Shaping a nanobody against an MmcQ/YjbR family protein

A lone tryptophan, set in a loop, stands out in this site on a bacterial MmcQ/YjbR family DNA-binding protein. The rest includes a hydrophobic stretch of strand and several acidic side chains. Our binder is a nanobody. Every structure here is a model, and every rise, fall or tie in binding is computed rather than measured.

The target sequence: MVPRTPKAHPQREAFLAFALTLPEAWEDFPWGESVAKVKKKVFVFFGVELSGALKLCVKLPASGREALELDEAEPAGYGLGKSGWVVIEYGPKEKADPDQVRDWILESYCAVAPKALAAQVE

The starting nanobody: EVQLVESGGGLVQTGGSLRLSCTASGSVTFGHTAGWYRQVPGTQYELVAGIIRRGSTNYEDSVKGRFTISRDNAKNTLYLQMNSLKPEDTGMYYCAGEYTGFFTASWGQGTQVTVSS

Computed backbone of the complex, before any changes:
Amino acid sequence: MVPRTPKAHPQREAFLAFALTLPEAWEDFPWGESVAKVKKKVFVFFGVELSGALKLCVKLPASGREALELDEAEPAGYGLGKSGWVVIEYGPKEKADPDQVRDWILESYCAVAPKALAAQVE
Amino acid sequence: EVQLVESGGGLVQTGGSLRLSCTASGSVTFGHTAGWYRQVPGTQYELVAGIIRRGSTNYEDSVKGRFTISRDNAKNTLYLQMNSLKPEDTGMYYCAGEYTGFFTASWGQGTQVTVSS
């Protein structure tokens, strides 16, 4: 059978899997796209796969200013950017630095998780 | 109300050209990730062409060199130029854009493209 849907970015599955290893992390699909949550709070949004791009949104209170110097990064819309949320986008042929993205996911987790859970991974 | 309106489909002979347009309104934008999809009879939906915020494009192999995706962010309009059309390109064509702030796609109602022998 020939695939008829766009291929997901090669690194998407690995980053989602990493997010879900964090304490009490779980996957939800509030609008049909994957998010990773702890309790009721999202710590990673995985964007639409319209072009095979990898698109994620994370809360970066510590590293956000530095992240926003990157061409692939922009502040999140609708007020989320004022709260430290950053959108990062990689094209279908671009390779994300996996250590960097995992660090961003971890920072976001620690920013929204209950203190006891965040302490387990710090 | 419909937030995505496709136009430009129709009947065309093999080797012909069509230009599809899609205008977004409300909370949908083409300034981020956007794309054209099709459903060819007897198949599942497939990405035909996509474009990301920074402008990089991606095409389904069978349309490379024949189809071109583009956009006009000022008009919130997405285009698909289709050249050298083949009967295999016959299908319903859909545009897709992002709902702002929700990281989800919104889809148009589709426009029929029919390529005759």
């Amino acid at each position: 059978m020939v695939p008829r849907t766009p291929k997901a970015h090669p690194q998407r599955e690995a980053f989602l899997a990493f997010a879900l290893t964090l304490p009490e992390a779980w996957e939800d699909f509030p609008w049909g796209e994957s998010v990773a949550k702890v309790k009721k709070k999202v710590f990673v949004f995985f964007g639409v796969e319209l072009s095979g791009a990898l698109k994620l949104c994370v809360k970066l209170p510590a590293s956000g200013r530095e992240a926003l110097e990157l061409d692939e990064a922009e502040p999140a819309g609708y007020g989320l950017g004022k709260s430290g949320w950053v959108v990062i986008e990689y094209g279908p042929k671009e390779k994300a630095d996996p250590d960097q993205v995992r660090d961003w996911i971890l920072e976001s987790y620690c920013a929204v998780a209950p203190k006891a859970l965040a302490a387990q991974v710090e | 109300e419909v937030q995505l309106v496709e136009s430009g489909g129709g009947l065309v002979q093999t080797g012909g050209s069509l230009r599809l347009s899609c205008t977004a309104s409300g909370s949908v934008t083409f300034g981020h990730t956007a794309g054209w999809y099709r459903q060819v009879p007897g198949t599942q939906y497939e990405l035909v062409a996509g474009i990301i915020r920074r402008g990089s494009t991606n095409y389904e192999d069978s349309v490379k060199g024949r189809f071109t995706i583009s956009r006009d962010n000022a008009k919130n309009t997405l285009y698909l130029q289709m050249n050298s059309l083949k009967p295999e390109d016959t299908g319903m064509y859909y545009c897709a854009g992002e709902y702002t702030g929700f990281f989800t796609a919104s889809w148009g109602q589709g426009t029929q493209v029919t390529v005759s022998s």

Numbering runs sequentially along each chain, not by an antibody scheme. Mutations are always in the binder, and the residues they contact are the target's. Each round modifies the baseline, the best design so far.

Problem. Round 1 makes I51V and R54Q in CDR2. I51 grazes the target's S51. R54 lies against D71 and E72, hydrogen-bonds to the E89 backbone and forms a salt bridge with E94. We can only afford variants predicted to bind better. Does this one qualify?

Solution. It doesn't; predicted binding drops steeply, and no reliable pose emerges. Losing a positive charge beside acidic residues may matter, but we cannot separate the mutations.

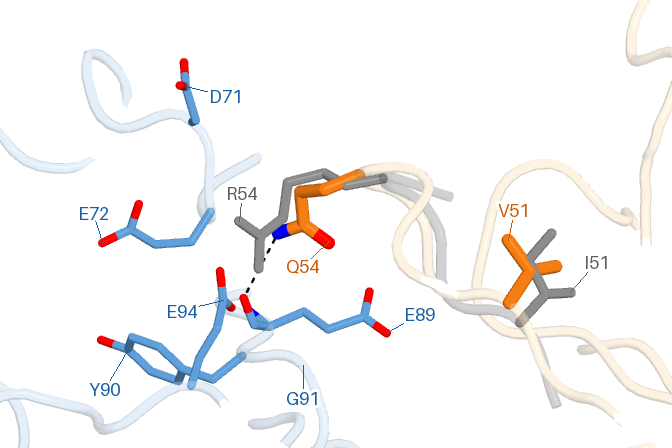
R54Q and I51V near the target's D71, E72, E89 and E94, with old side chains gray, new ones orange and target residues blue. Throughout, dashed lines are the polar contacts of just the one model drawn; the description keeps to bonds found in a majority of the models.

Problem. Round 2 pairs R54S, at that acidic patch, with A105T in CDR3, where alanine rests on V48 and L50. Do they reduce binding?

Solution. Yes, sharply, in the prediction. Again the model cannot place the binder with confidence. Serine lacks arginine's reach and charge, and threonine might crowd a snug hydrophobic contact.

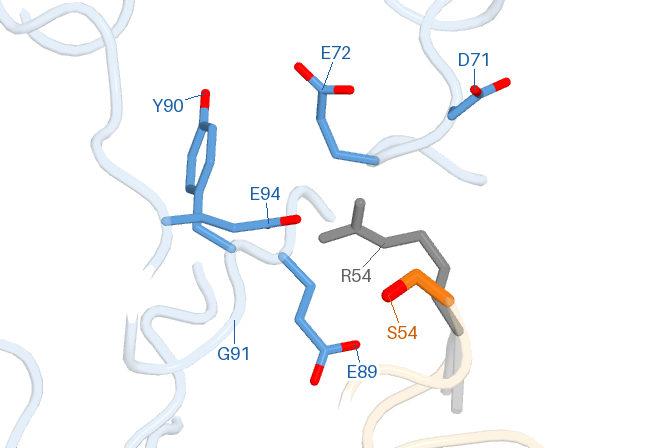
R54S with the target's D71, E72, E89 and E94.

Problem. Round 3 tries T33S in CDR1 and F102L in CDR3. T33 touches L50 and hydrogen-bonds to E89, while F102 leans on the tryptophan, W31. Is this a gain or a loss?

Solution. Neither; predicted binding is about level, and the baseline stays. Serine keeps a hydroxyl and both contacts, which probably explains its tolerance. L102 moves to Y78.

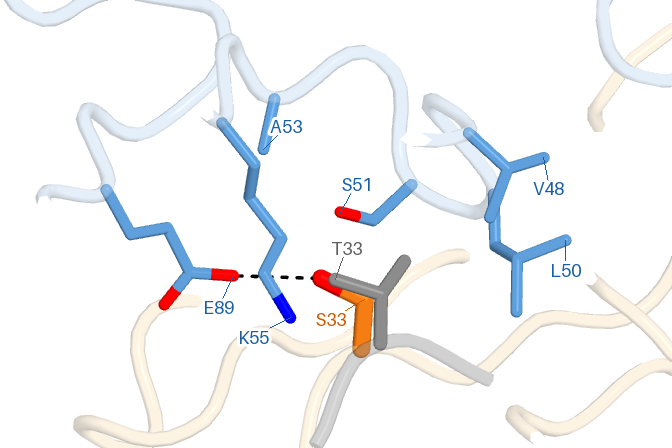
T33S with the target's L50, K55 and E89.

Problem. Round 4 brings G50Q and N58S to CDR2. G50 brushes the target's S51, while N58 hydrogen-bonds to the S51 backbone and touches P92. Would they help or hurt?

Solution. They hurt predicted binding badly, leaving no trustworthy pose. Glutamine may not fit where glycine sat, and serine may fall short of the backbone.

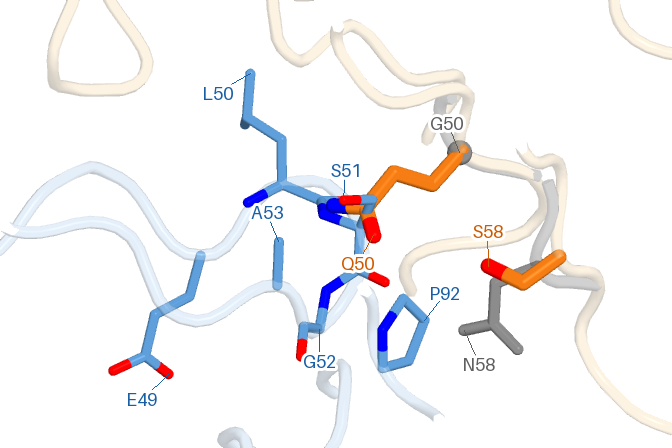
G50Q and N58S, laid onto the earlier design's pose, near the target's S51 and P92.

Problem. Round 5 makes T33E and T104R. T33 contacts L50 and E89, and T104, in CDR3, rests on W31. Does this pair earn a place in our budget?

Solution. It does; predicted binding rises greatly, and this becomes the baseline. E33 hydrogen-bonds to the backbone of L50, S51, G52 and A53 and to the S51 side chain, and forms a salt bridge with K55. R104 stays on W31, while the binder's F102 shifts to F45, G47 and C57. A carboxylate suits a loop offering backbone amides beside a lysine, so E33 is a plausible cause, though it is not tested alone.

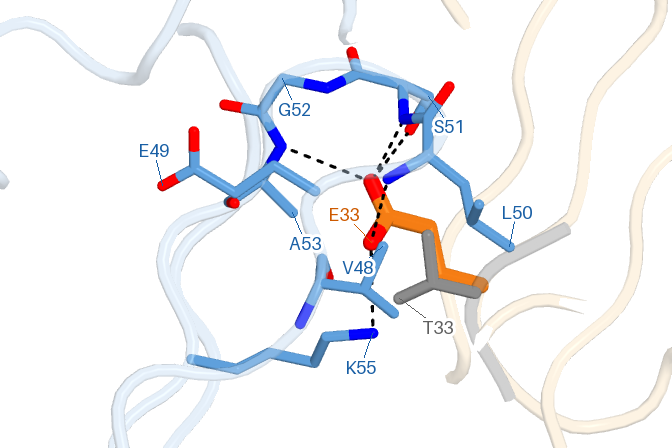
T33E with the target's L50, S51, G52, A53 and K55.

Problem. Round 6 tries A34Y in CDR1 and E98A in CDR3. A34 skims L50 and S51, and E98 has a salt bridge with K55. Does binding weaken?

Solution. Yes, the model has it much weaker. Y34 finds no lasting contact, A98 touches L50, and the binder's E33 loses its bond to A53. The missing charge pair and tyrosine's bulk are both suspects.

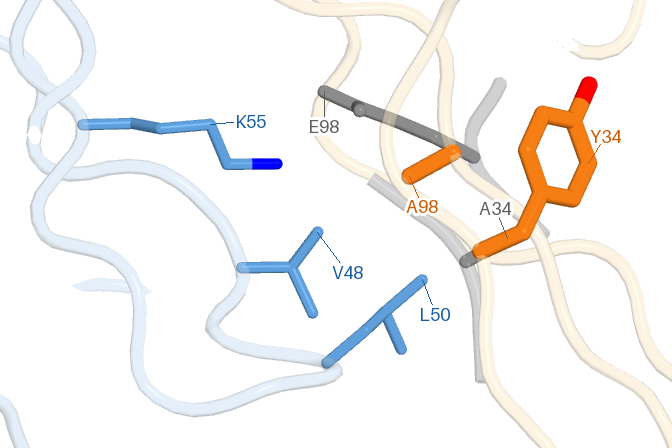
E98A and A34Y with the target's V48, L50 and K55.

Problem. Round 7 combines I51K with G97N in CDR3. The old residues only graze the target, I51 at S51 and G97 at L50. Gain or loss?

Solution. A large predicted loss, with no dependable pose. Such faint contacts cannot explain it; perhaps these residues support the nanobody's own fold.

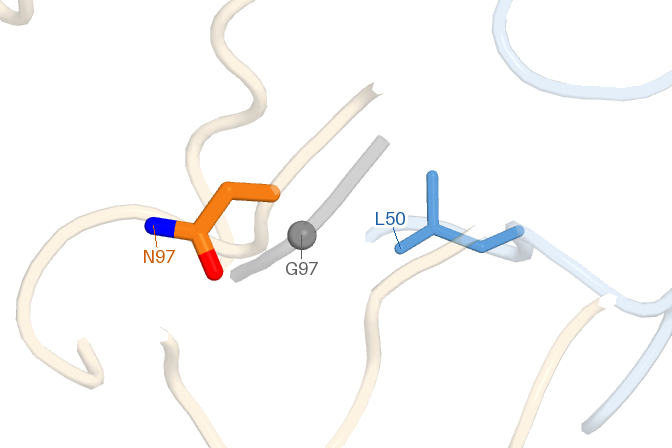
G97N beside the target's L50.

Problem. Round 8 makes H32K in CDR1 and R54Y. H32 now barely reaches E74, and R54 contacts D71, E72, E89 and E94. Help or hurt?

Solution. They hurt, heavily, by the computation. Yet K32 gains a salt bridge with E74, and Y54 keeps arginine's neighbours, meeting E94 through a hydrogen bond instead. The binder's N58 lets go of the S51 backbone. The contacts do not account for so large a drop.

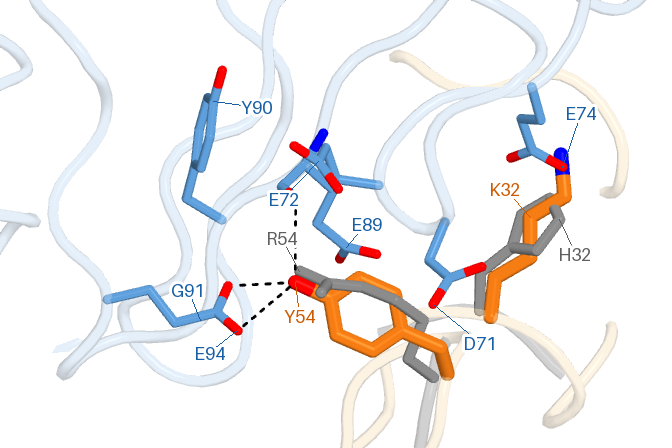
R54Y and H32K with the target's D71, E72, E74, E89 and E94.

Problem. Round 9 tries R54T, at the acidic patch, and F103L in CDR3. F103 lies on W31, F45 and L80, and its backbone hydrogen-bonds to W31. Is this variant worth paying for?

Solution. No; predicted binding is flat, so the baseline stands. L103 keeps W31 and F45, while T54 just skims D71 and E89. The salt bridge with E94 is apparently dispensable here, so lost charge alone cannot explain the earlier results at 54.

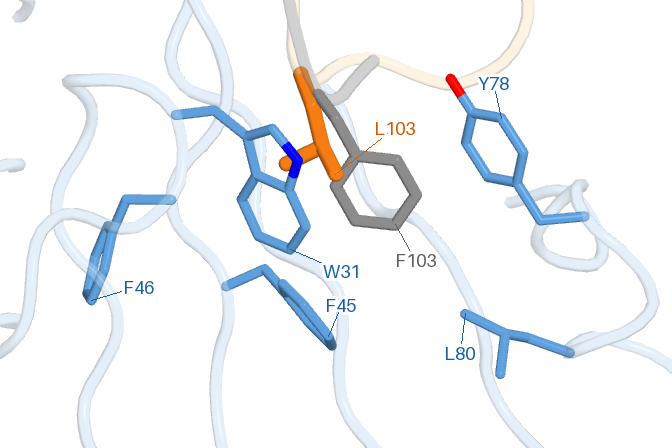
F103L with the target's W31, F45 and L80.

Problem. Round 10 pairs H32R with Y59S in CDR2. H32 grazes E74, and Y59 has no stable contact. Do they reduce binding?

Solution. No, they increase predicted binding, and both enter the baseline. R32 forms a salt bridge with E74, while S59 stays off the target. The binder's R53 gains a bond to the E72 backbone and R54 a salt bridge with E89, though N58 loses its contacts. Added positive charge plausibly suits this patch, but lysine made the same bridge in a losing pair, so the credit is uncertain.

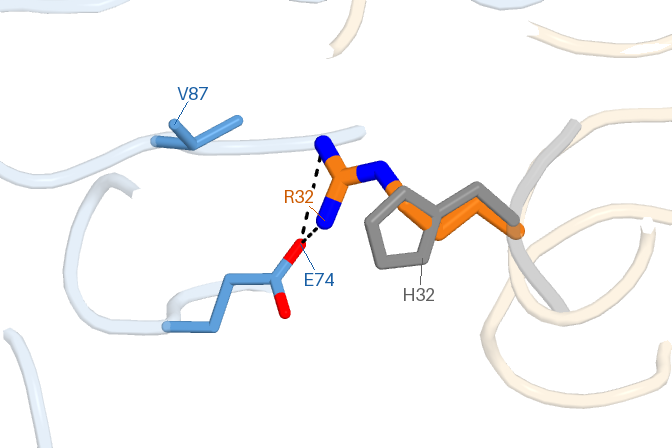
H32R with the target's E74 and V87.

Problem. Round 11 makes E33N and F103M. E33 grips the loop from L50 to A53 and pairs with K55, and F103 rests on W31 and F45. Would that be a gain or a loss?

Solution. A severe loss in the model. N33 bonds to S51 and E89 but gives up the salt bridge and most backbone bonds. M103 spreads over F45, C57, V87 and their neighbours. A shorter, neutral amide probably cannot replace the carboxylate, although methionine may share the blame.

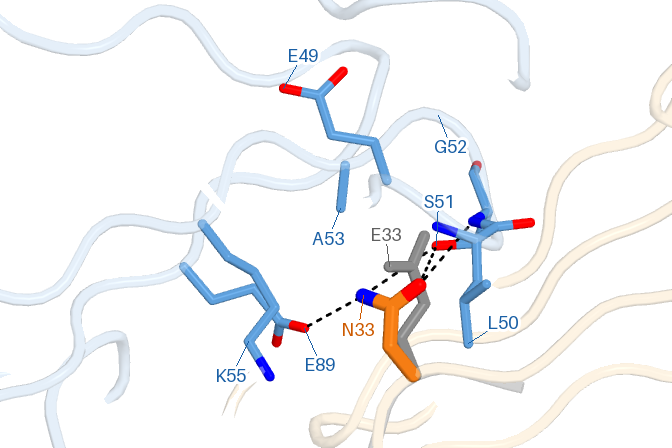
E33N with the target's L50, S51, K55 and E89.

Problem. Round 12 combines A34Y and R54N. A34 brushes L50 and S51, and R54 has salt bridges with E89 and E94. Would they help or hurt?

Solution. They are predicted to hurt greatly, and no convincing pose forms. Both variants carrying Y34 fare poorly, hinting at too little room, but neither isolates it.

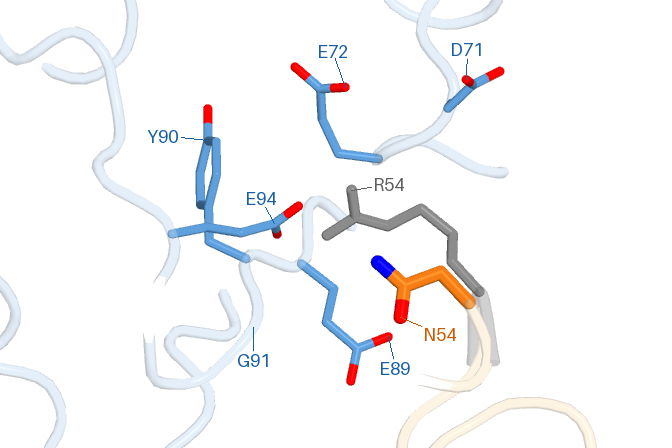
R54N with the target's D71, E72, E89 and E94.

Problem. Round 13 tries E33P and, in CDR2, I52T. E33 holds the target's loop and K55, while I52 lies against E89 and G91. Does this qualify for our budget?

Solution. It doesn't; computed binding plunges, and the pose is uncertain. Proline offers none of glutamate's side-chain hydrogen bonds and may also distort CDR1.

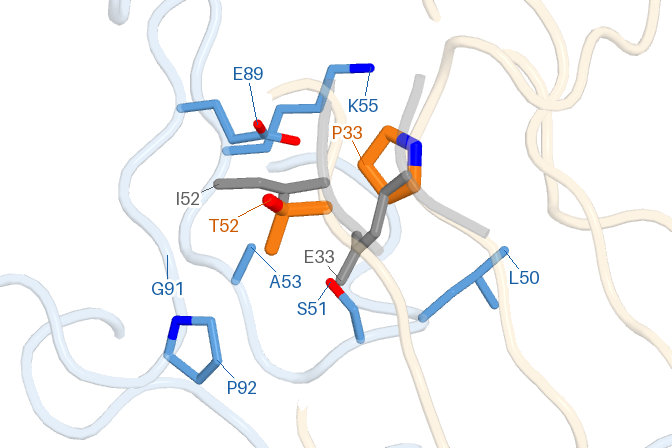
E33P and I52T with the target's L50, S51, K55, E89 and G91.

Problem. Round 14 makes E33T and R104T, restoring the original residues. E33 binds the loop and K55, and R104 rests on W31. Is binding reduced?

Solution. Yes, predicted binding falls a long way. T33 touches L50 and S51 and bonds to E89, without the backbone bonds or salt bridge. T104 still meets W31. The contacts point toward position 33, but the two mutations again move together.

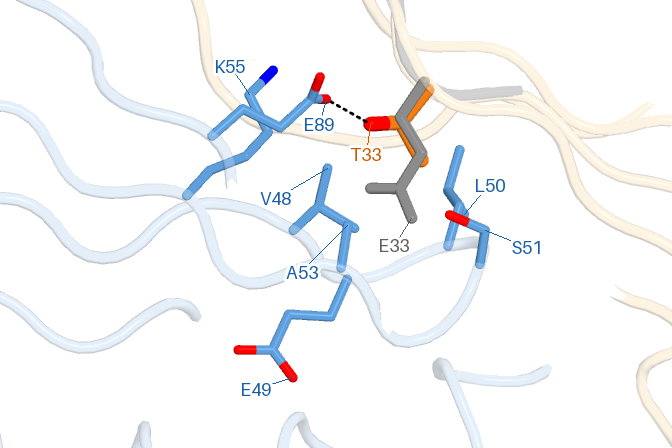
E33T with the target's L50, S51, K55 and E89.

Problem. Round 15 pairs I52T with F103L. I52 contacts E89 and G91, and F103 contacts W31 and F45. Gain or loss?

Solution. Neither, as modelled, and the baseline is kept. T52 only skims its neighbours, and L103 preserves both contacts. Since threonine is tolerated here, proline looks the likelier culprit in round 13.

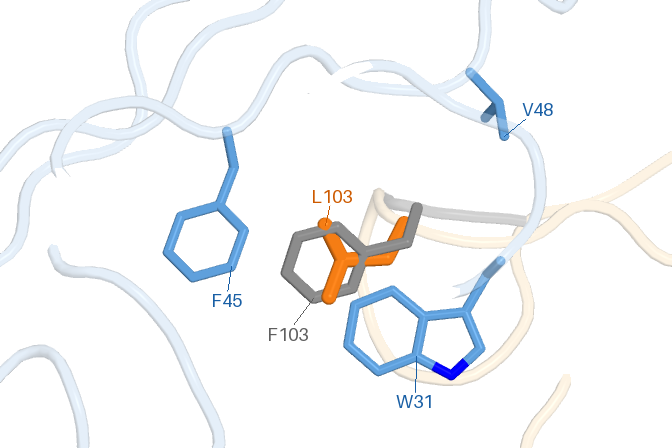
F103L with the target's W31, F45 and V48.

Problem. Round 16 makes I52L and R53K in CDR2. I52 touches E89 and G91. R53 has a salt bridge with E74, bonds to the D71 and E72 backbone, and reaches E89 through its own backbone. Help or hurt?

Solution. They hurt predicted binding. L52 adds P92, and K53 keeps the salt bridge but loses the other hydrogen bonds. Charge alone may not replace arginine's branched set of donors.

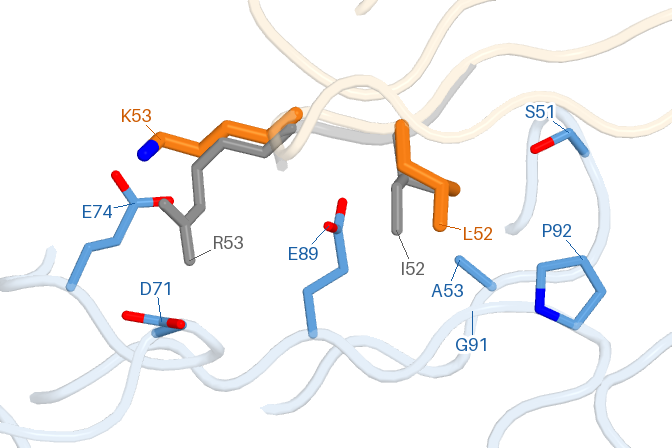
I52L and R53K with the target's D71, E74, E89, G91 and P92.

Problem. Round 17 tries R53L and F102V. R53 engages D71, E72, E74 and E89. F102 now nestles among F45, F46, G47, K55, C57 and V87, with a backbone hydrogen bond to V48. Would we spend our budget here?

Solution. No; expected binding is far lower. L53 touches E74 and keeps the backbone bond to E89, but has no salt bridge, and V102 leaves for Y78. Either loss could matter. Leucine was tolerated at 102 in round 3, but phenylalanine had not yet settled on this patch.

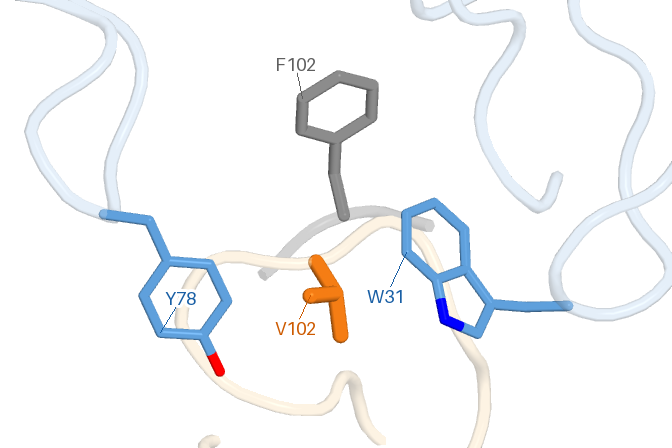
F102V with the target's W31 and Y78, the old binder laid onto the new pose.

Problem. Round 18 makes G97V and F103I. G97 grazes L50, and F103 lies on W31 and F45. Do they reduce binding?

Solution. Yes, predicted binding declines. V97 adds no contact, I103 loses F45, and the binder's E33 loses its bond to G52. Both new side chains branch close to the backbone, which may unsettle CDR3.

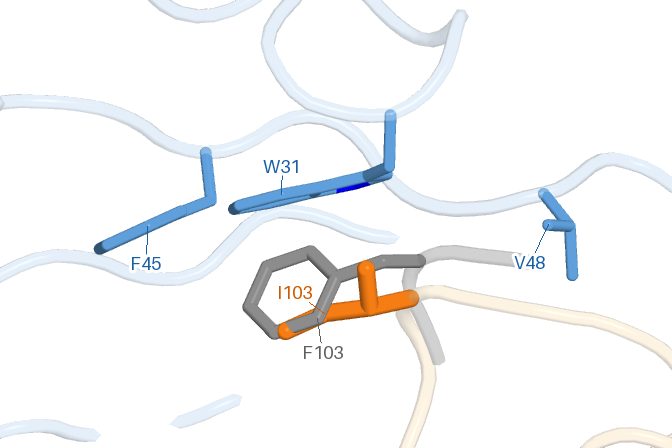
F103I with the target's W31, F45 and V48.

Problem. Round 19 pairs F30L in CDR1 with F103L. F30 makes no persistent contact, and F103 touches W31 and F45. Is this a gain or a loss?

Solution. A predicted gain, and both are kept. L30 stays off the target and L103 keeps both partners. The binder's R54 loses its salt bridge with E89, and E33 sits near that like charge. These contacts do not explain the gain. F103L appeared in level variants before, so F30L may act indirectly, though that is unproven.

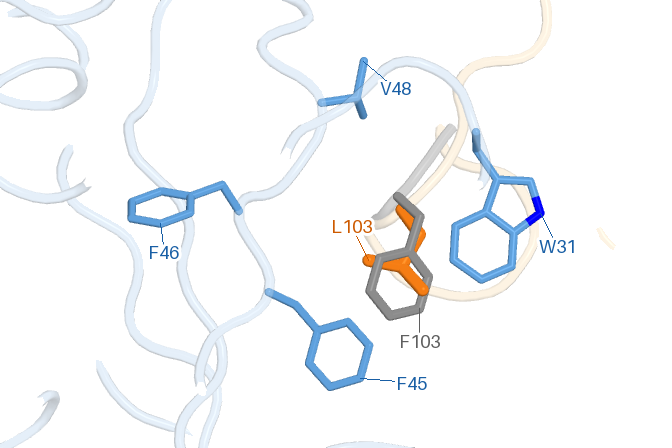
F103L with the target's W31, F45, F46 and V48.

This is the best design overall, carrying F30L, H32R, T33E, Y59S, F103L and T104R. It is predicted to bind far better than the start, with a confidently modelled interface.

Its sequence: EVQLVESGGGLVQTGGSLRLSCTASGSVTLGREAGWYRQVPGTQYELVAGIIRRGSTNSEDSVKGRFTISRDNAKNTLYLQMNSLKPEDTGMYYCAGEYTGFLRASWGQGTQVTVSS

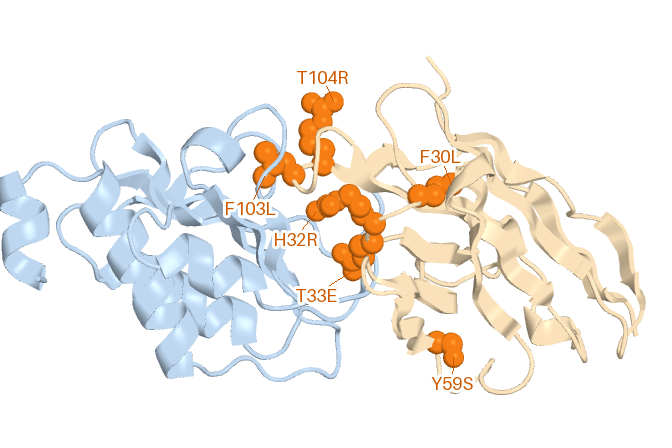
The final complex, target pale blue and binder pale orange, with side chains that differ from the start as orange spheres.

So what does this target want? The predictions favor glutamate at binder position 33, facing the target's L50 to A53 backbone and K55, with the binder's E98 also pairing with that lysine. They favor arginines at 32 and 53 against the target's E74. Arginine at 54 complements D71, E72 and E94, although one threonine variant holds level.

In CDR3, they favor phenylalanine at 102 on the patch around the target's F45, C57 and V87, leucine or phenylalanine at 103 against W31 and F45, and arginine at 104 on W31. Bearing in mind that every mutation came with a partner, they argue against giving up the carboxylates at 33 and 98, replacing arginine at 53, substituting isoleucine at 51, or enlarging the small binder residues at 34, 50, 97 and 105.